Side-chain swaps in a minibinder against a Bacillus Mrr-like domain

The surface this binder covers is built from helices and neighbouring loops, and it mixes lysines and arginines with small polar residues and aromatic rings. It belongs to the restriction system protein Mrr-like N-terminal domain-containing protein from Bacillus, and the sequence shown may be just one domain of it. All structures and binding effects here are computed predictions, so experiments could show something different.

Target sequence: MTCRQKFKKGMLPPASKFRLEILTLLKERGNEGALIRELYPEIANNLNLSYEQREILVNSKAELRYHNFSRSACTTLAKKGLVRGKEEIEDKSRANRWFISKKGINYLNQIK

Starting binder, 79 residues: NEELIEKVKKASIKFIKENKLTKEELKDQEELYKEIIELLKKLDYKKDKEEIYKFLDKALDYYGDIDNEFIYEIENLLD

Here is the predicted structure of the unmutated complex.
């Protein structure tokens, strides 16, 4: 059976789990931050994504769905002030690096 | 395209009713909805489906993951 004809709710973990995992990984990176592509394998492993889940494509087929989920989660985290990212980085060589903010660290401490 | 536009409108209304959005999230949802409607008015969804899919993928990057379920519903309506 193949479940890839249309993407549906529940085929991947909820966005909140992606957001929490990304915050956790960026806290571990501290001031070094991370490119999102450096985080993809750890996100997949720590969320226990199955082989099939890691192969789901976006409908345009341009990329993996869980990669898209991860970036969309970064956008939401940035809008909430929990991470700092490419719109706050002037250095072109670091344009895609993400960093946890002080607010993000405080948020993680509160939800334990 | 008008039939699809009406379905997108119904999907937006349903999404807003089923989710408790903050004021900021609702503003983003309304902006996204308007952009989708404008795109559907400009394009022939049968001929330009791939361009619409590309827009929806980029919308998730820009608007974030709150709209995930709305975007997936729109993607499914294009089929």
């Amino acid at each position: 059976m193949t479940c890839r004809q249309k993407f549906k709710k529940g085929m991947l973990p909820p966005a909140s789990k992606f957001r929490l995992e990304i915050l956790t990984l960026l806290k571990e990176r501290g001031n070094e931050g991370a490119l999102i592509r450096e985080l993809y394998p750890e996100i997949a492993n720590n969320l226990n994504l199955s082989y099939e889940q890691r192969e789901i494509l976006v409908n345009s087929k341009a990329e993996l769905r869980y990669h898209n989920f991860s970036r969309s989660a970064c956008t939401t985290l940035a809008k909430k002030g929990l991470v700092r990212g490419k719109e706050e980085i002037e250095d072109k060589s670091r344009a895609n690096r993400w960093f946890i903010s002080k607010k993000g660290i405080n948020y993680l401490n509160q939800i334990k | 395209n008008e039939e699809l536009i009406e379905k997108v409108k119904k999907a937006s209304i349903k999404f807003i009713k089923e989710n408790k959005l903050t004021k900021e999230e609702l503003k983003d949802q309304e902006e996204l909805y308007k952009e989708i409607i404008e795109l559907l008015k400009k394009l022939d969804y049968k001929k330009d489906k791939e361009e619409i899919y590309k827009f929806l993928d980029k919308a998730l990057d820009y608007y974030g993951d709150i709209d995930n379920e709305f975007i997936y519903e729109i993607e499914n309506l294009l089929d």

The binder meets this surface mainly with helix 3, helix 4 and the loop between them. Target residues are always labelled as such, and all others belong to the binder. Each step is made on the best design so far and compared with it, and its swaps carry forward only if predicted binding improves.

The first step is L60S in helix 3, where the leucine's backbone hydrogen-bonds to target S72. The variant is predicted to bind better, and the swap is kept. The serine hydrogen-bonds to target N68, while the binder's own N68 gains a bond to target S72, and Y72 leaves target F69 for target K8 and K9. A small hydroxyl probably suits this polar patch better than a hydrophobic branch.

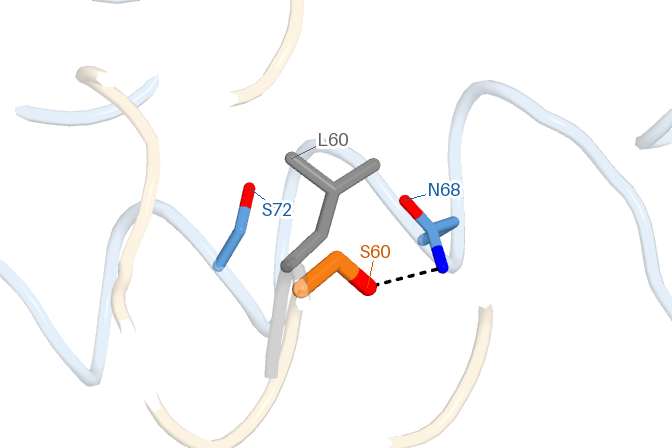
L60S beside target N68 and S72, with the old side chain in gray, the new one in orange and target residues in blue. Here and below, any dashes link polar atoms that lie close in one sampled model; the text counts only contacts that most of the models share.

Next comes N68Q/D79N. N68 in helix 4 hydrogen-bonds to target S72, and D79, at the end of the chain, to target N59. Predicted affinity stays about level, so neither swap is kept. Q68 rests against target F69, N79 only grazes the target, and E50 gains a salt bridge to target R4. Gains and losses may roughly cancel.

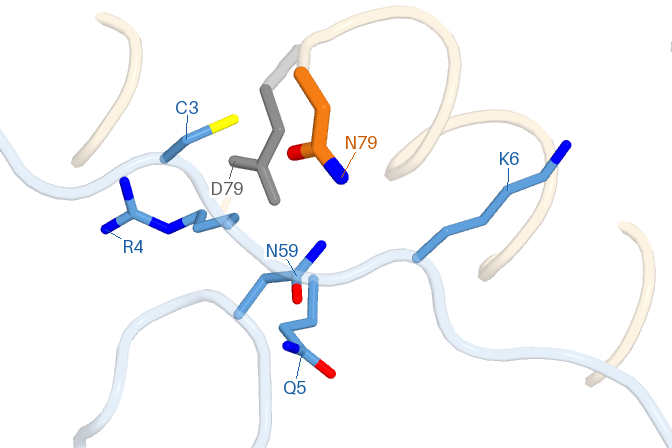
D79N with target R4, Q5, K6 and N59.

Y63F/G64D alters the end of helix 3. The backbone of Y63 hydrogen-bonds to target K79, and G64 in the loop lightly brushes target S72, T75 and T76. The pair is predicted to be very damaging and is dropped. No reliable bound arrangement emerges. Glycine may be needed for a tight turn or a close approach, though the lost tyrosine hydroxyl could also matter.

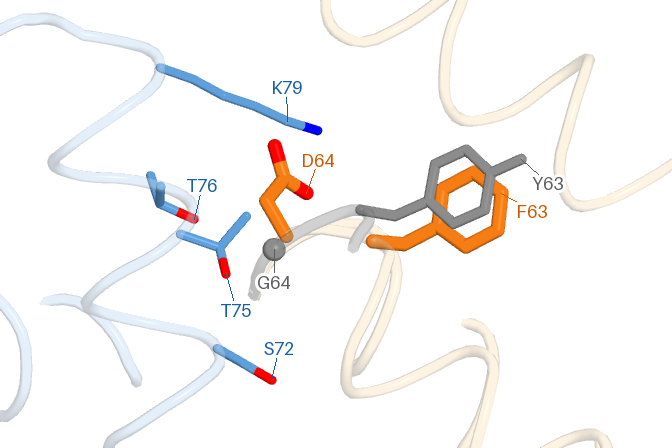
Y63F/G64D with target S72, T75, T76 and K79.

G64L/E75Y replaces the same glycine along with E75 in helix 4, which contacts target N59 and forms a salt bridge with target R65. Predicted affinity falls steeply, and both swaps are discarded. The binder cannot be placed with confidence. Crowding at position 64 would fit both glycine replacements, but losing the salt bridge is another plausible cause.

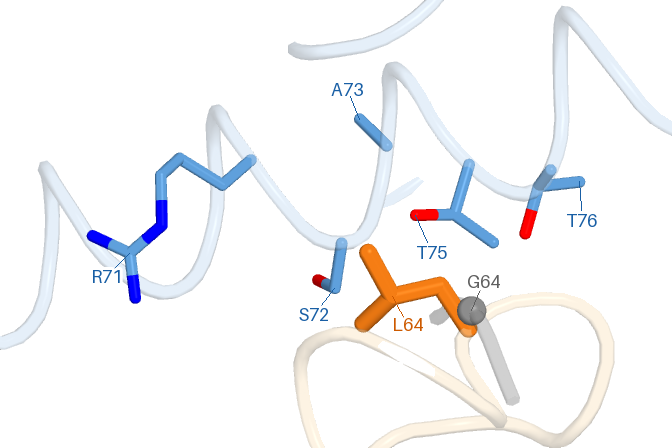
G64L laid onto the earlier design's pose, with target R71, S72, A73, T75 and T76.

D65S/I66M moves along the loop. D65 nestles against target A15, R19, S72, A73 and T76, forming a salt bridge with target R19 and hydrogen bonds with target T76 and the backbone of target S72. I66 just skims target T76. This variant is predicted to bind far worse and is set aside. Its position on the target is uncertain, but the likelier culprit is the serine, which lacks aspartate's charge and reach.

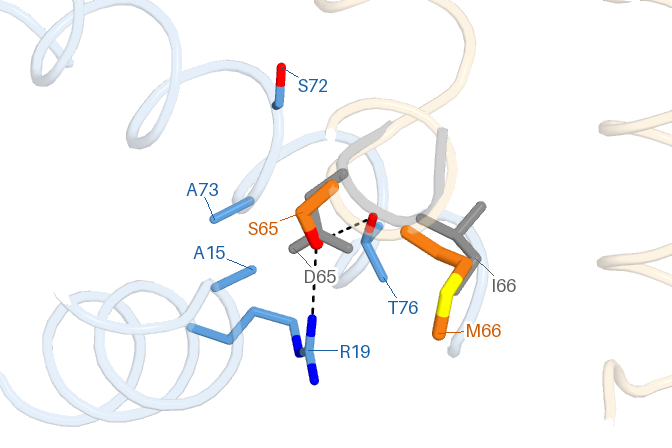
D65S/I66M with target A15, R19, S72, A73 and T76.

D65N changes only that aspartate, the partner of target R19 and T76, to an amide of nearly the same shape. Predicted affinity falls sharply, so D65 stays. No dependable complex is modelled. Because size hardly changes, the site probably needs the carboxylate itself, which can both pair with arginine and accept hydrogen bonds.

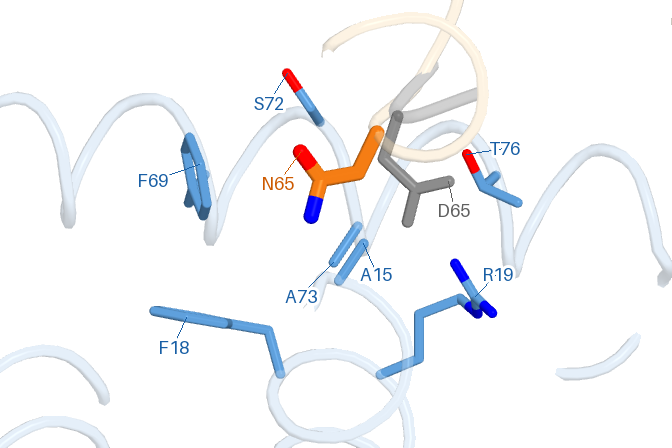
D65N among target A15, R19, S72, A73 and T76.

In Y53E/N68T, the helix 3 tyrosine starts out lying against target N59 and S60, and the asparagine is bonded to target S72. The combination is predicted to be strongly damaging and is not kept. T68 preserves that bond, but E53 contacts only target N59, and D65 loses its backbone bond to target S72. Losing the broad ring over the target loop may be the main cost, although neither swap is tested alone.

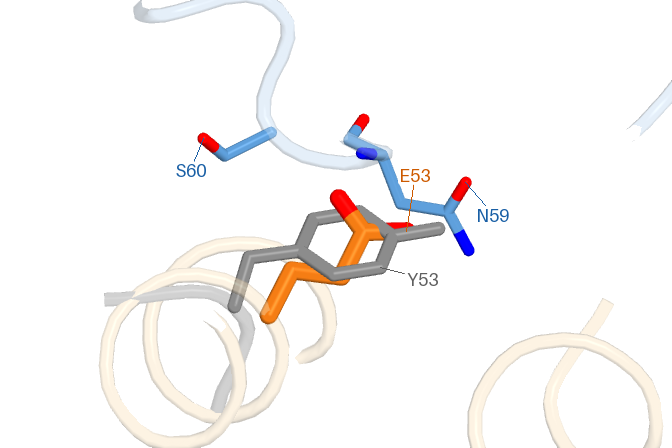
Y53E with target N59 and S60.

I66L reshapes a loop side chain that has only glancing contact with target T76. The swap is predicted to be tolerated, with no real gain, and isoleucine remains. Leucine makes equally little contact, which probably explains why the branching makes so little difference.

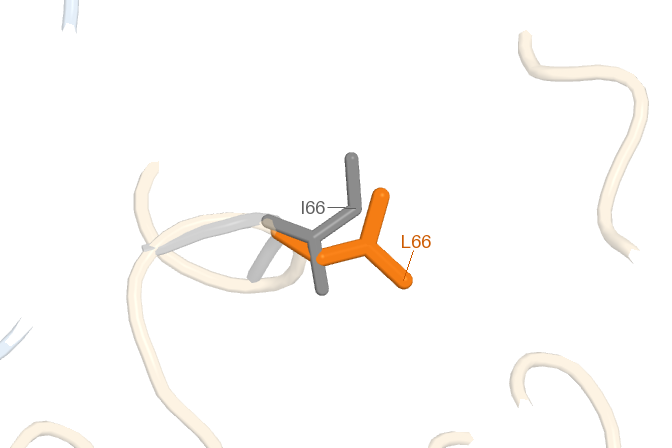
I66L, with no target residue near enough to be drawn.

N68F puts a ring in place of the amide that bonds to target S72. Predicted binding is essentially unchanged, and the best design so far still carries only L60S. F68 lies against target F69 and S72, while D65 loses its backbone bond to target S72. The added packing may simply offset lost hydrogen bonding.

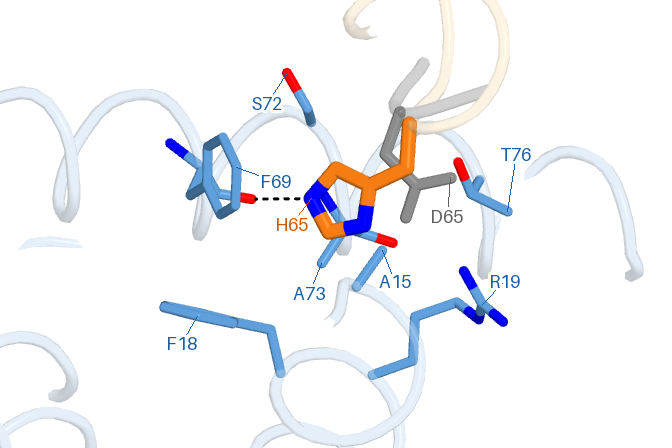
N68F with target A15, N68, F69 and S72.

D65H/E75Q changes the acids that pair with target R19 and target R65, respectively. The design is predicted to bind much worse and goes no further. It has no trustworthy bound structure to inspect. Given the D65N result, losing the charge at position 65 could be enough, so the effect of E75Q remains unknown.

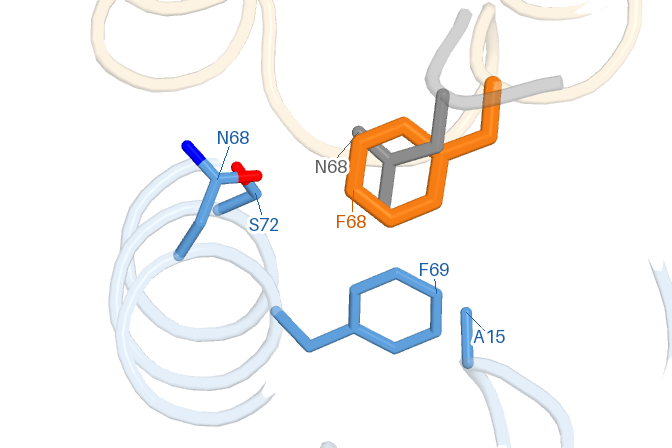
N68F with target A15, N68, F69 and S72.

E50Q/N68Q combines a swap in helix 3, where E50 has no lasting target contact, with a lengthening of the asparagine bonded to target S72. Predicted affinity rises, and both swaps join L60S in the best design so far. Q50 lies against target S60 and hydrogen-bonds to its backbone, while Q68 meets target F69. An amide can donate a hydrogen bond where a carboxylate cannot, which may favor Q50. N68Q earlier appeared in a neutral pair, but neither swap is isolated, so they share the credit.

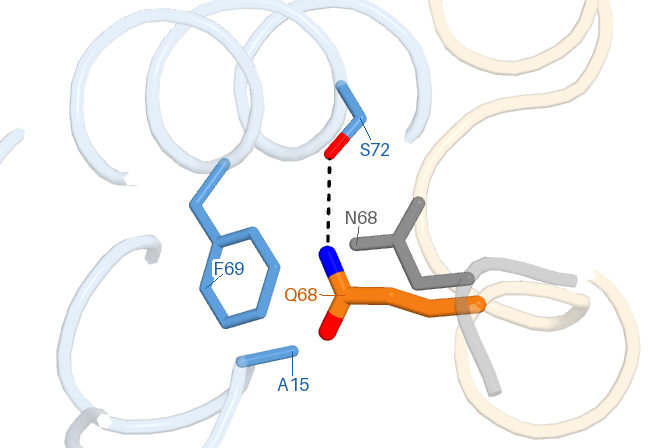
N68Q with target A15, F69 and S72.

Q68F/Y72V acts on helix 4, where Q68 touches target F69 and Y72 leans on target F7 and K9. A large fall in predicted affinity rules the pair out. F68 spreads across target F7, R65 and F69, whereas V72 reaches only target F7. Phenylalanine at position 68 was tolerated earlier, so suspicion falls on the short valine.

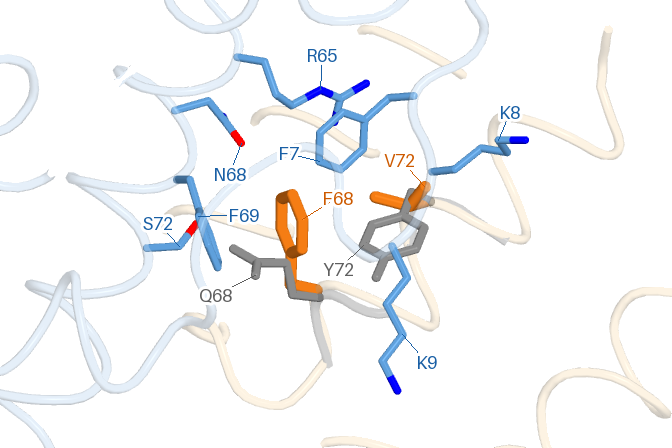
Q68F/Y72V with target F7, K9, R65 and F69.

Y53G/E69D removes the ring lying on target N59 and S60 and shortens the helix 4 acid paired with target K9. The result is predicted to bind far worse and is discarded. D69 keeps the salt bridge, but G53 scarcely reaches target S60, and Q50 loses its hold on that residue too. As with Y53E, this suggests that the tyrosine helps seat helix 3 against the target loop.

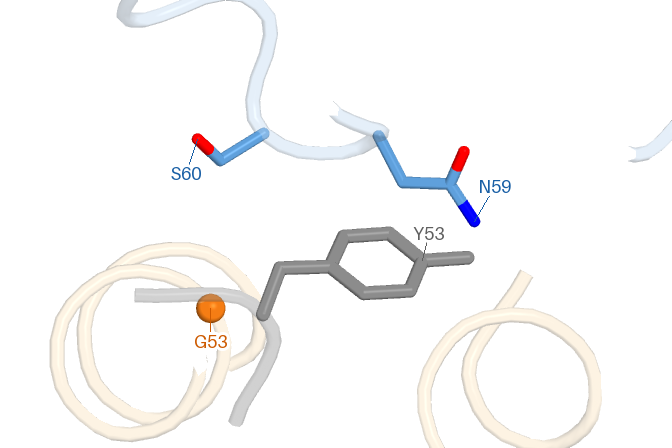
Y53G with target N59 and S60.

Q50Y/Q68Y exchanges the glutamines that contact target S60 and target F69 for tyrosines. Predicted affinity hardly moves, so the glutamines stay. Y68 touches target F7, R65, N68, F69 and S72 and hydrogen-bonds to target R65 and N68. However, Y50 makes little contact, and E69 loses its salt bridge to target K9. A richer local network may be cancelled by losses elsewhere.

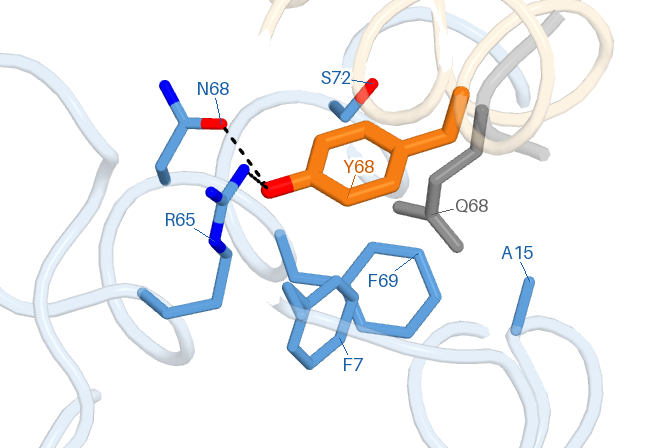
Q68Y with target F7, R65, N68, F69 and S72.

D67L/D79W replaces D67, a loop residue with no consistent target contact, and D79, which in this design rests on target K6. The pair is predicted to be advantageous and is carried forward. W79 extends over target R4, Q5 and K6. L67 still has no steady partner, but S60 and the backbones of G64 and D65 gain hydrogen bonds to target S72. The broad indole may add useful packing, and leucine may help settle the loop, though their contributions cannot be separated.

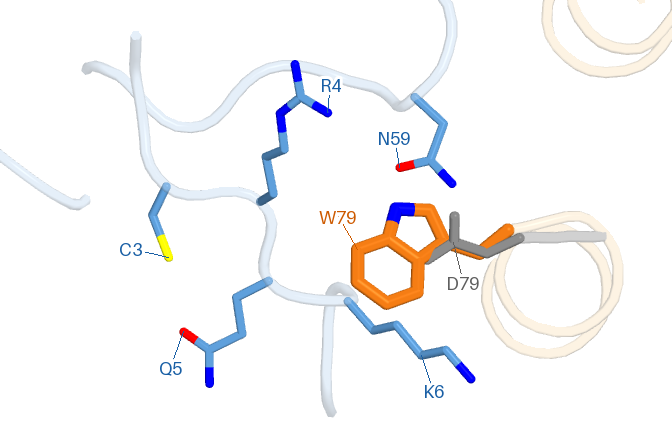
D79W with target R4, Q5, K6 and N59.

Y72R replaces the ring lying against target F7 and K9 with a flexible, positive side chain. The swap is predicted to be severely damaging, and tyrosine is retained. The complex can no longer be modelled with confidence. Arginine probably gives up aromatic packing and may be repelled by the nearby target lysines. A need for the ring would also fit the variant containing Y72V.

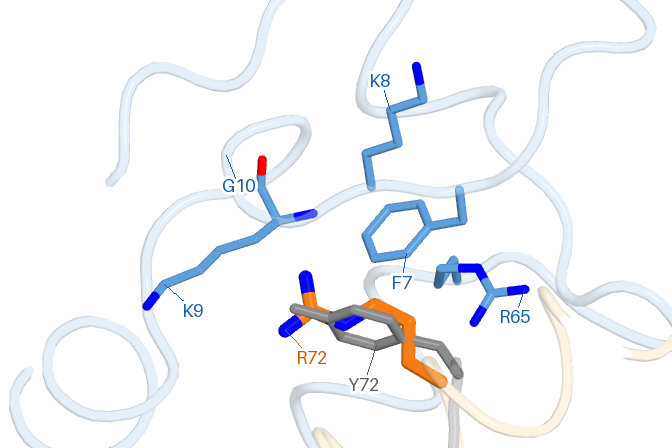
Y72R laid onto the earlier design's pose, with target F7, K8, K9 and R65.

The best design overall carries E50Q/L60S/D67L/N68Q/D79W. It is predicted to bind far better than the start, and its interface is modelled with confidence.

Final binder: NEELIEKVKKASIKFIKENKLTKEELKDQEELYKEIIELLKKLDYKKDKQEIYKFLDKASDYYGDILQEFIYEIENLLW

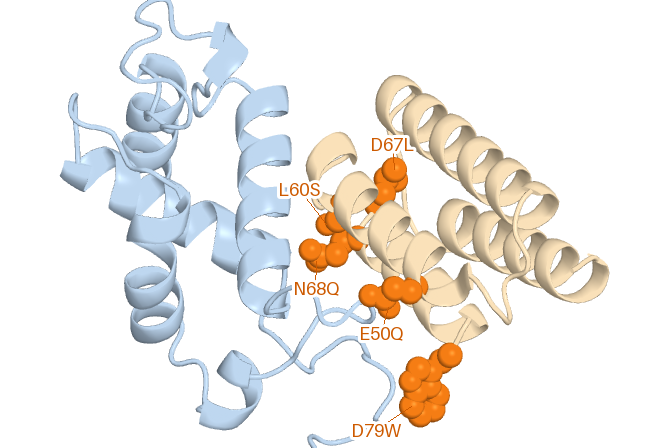
The whole final complex, with the target in pale blue, the binder in pale orange and side chains that differ from the start as orange spheres.

For this target, the predictions most clearly favor aspartate at binder position 65, facing target R19 and T76, tyrosine at 72 against target F7 and K9, and a small polar serine at 60 beside target N68 and S72. Paired swaps give less direct support for tyrosine at 53 over target N59 and S60, glycine at 64, glutamines at 50 and 68, and leucine at 67 together with tryptophan at 79. The acids D28, D61, E69 and E75 pair with target K79, R71, K9 and R65 in the final model, although their individual worth is untested.

Position 68 appears to accept both amides and rings, and position 66 takes leucine as readily as isoleucine. The predictions argue against neutralizing D65 or putting arginine at 72 and, less certainly, against adding a side chain at 64 or trading the rings at 53 and 72 for smaller groups.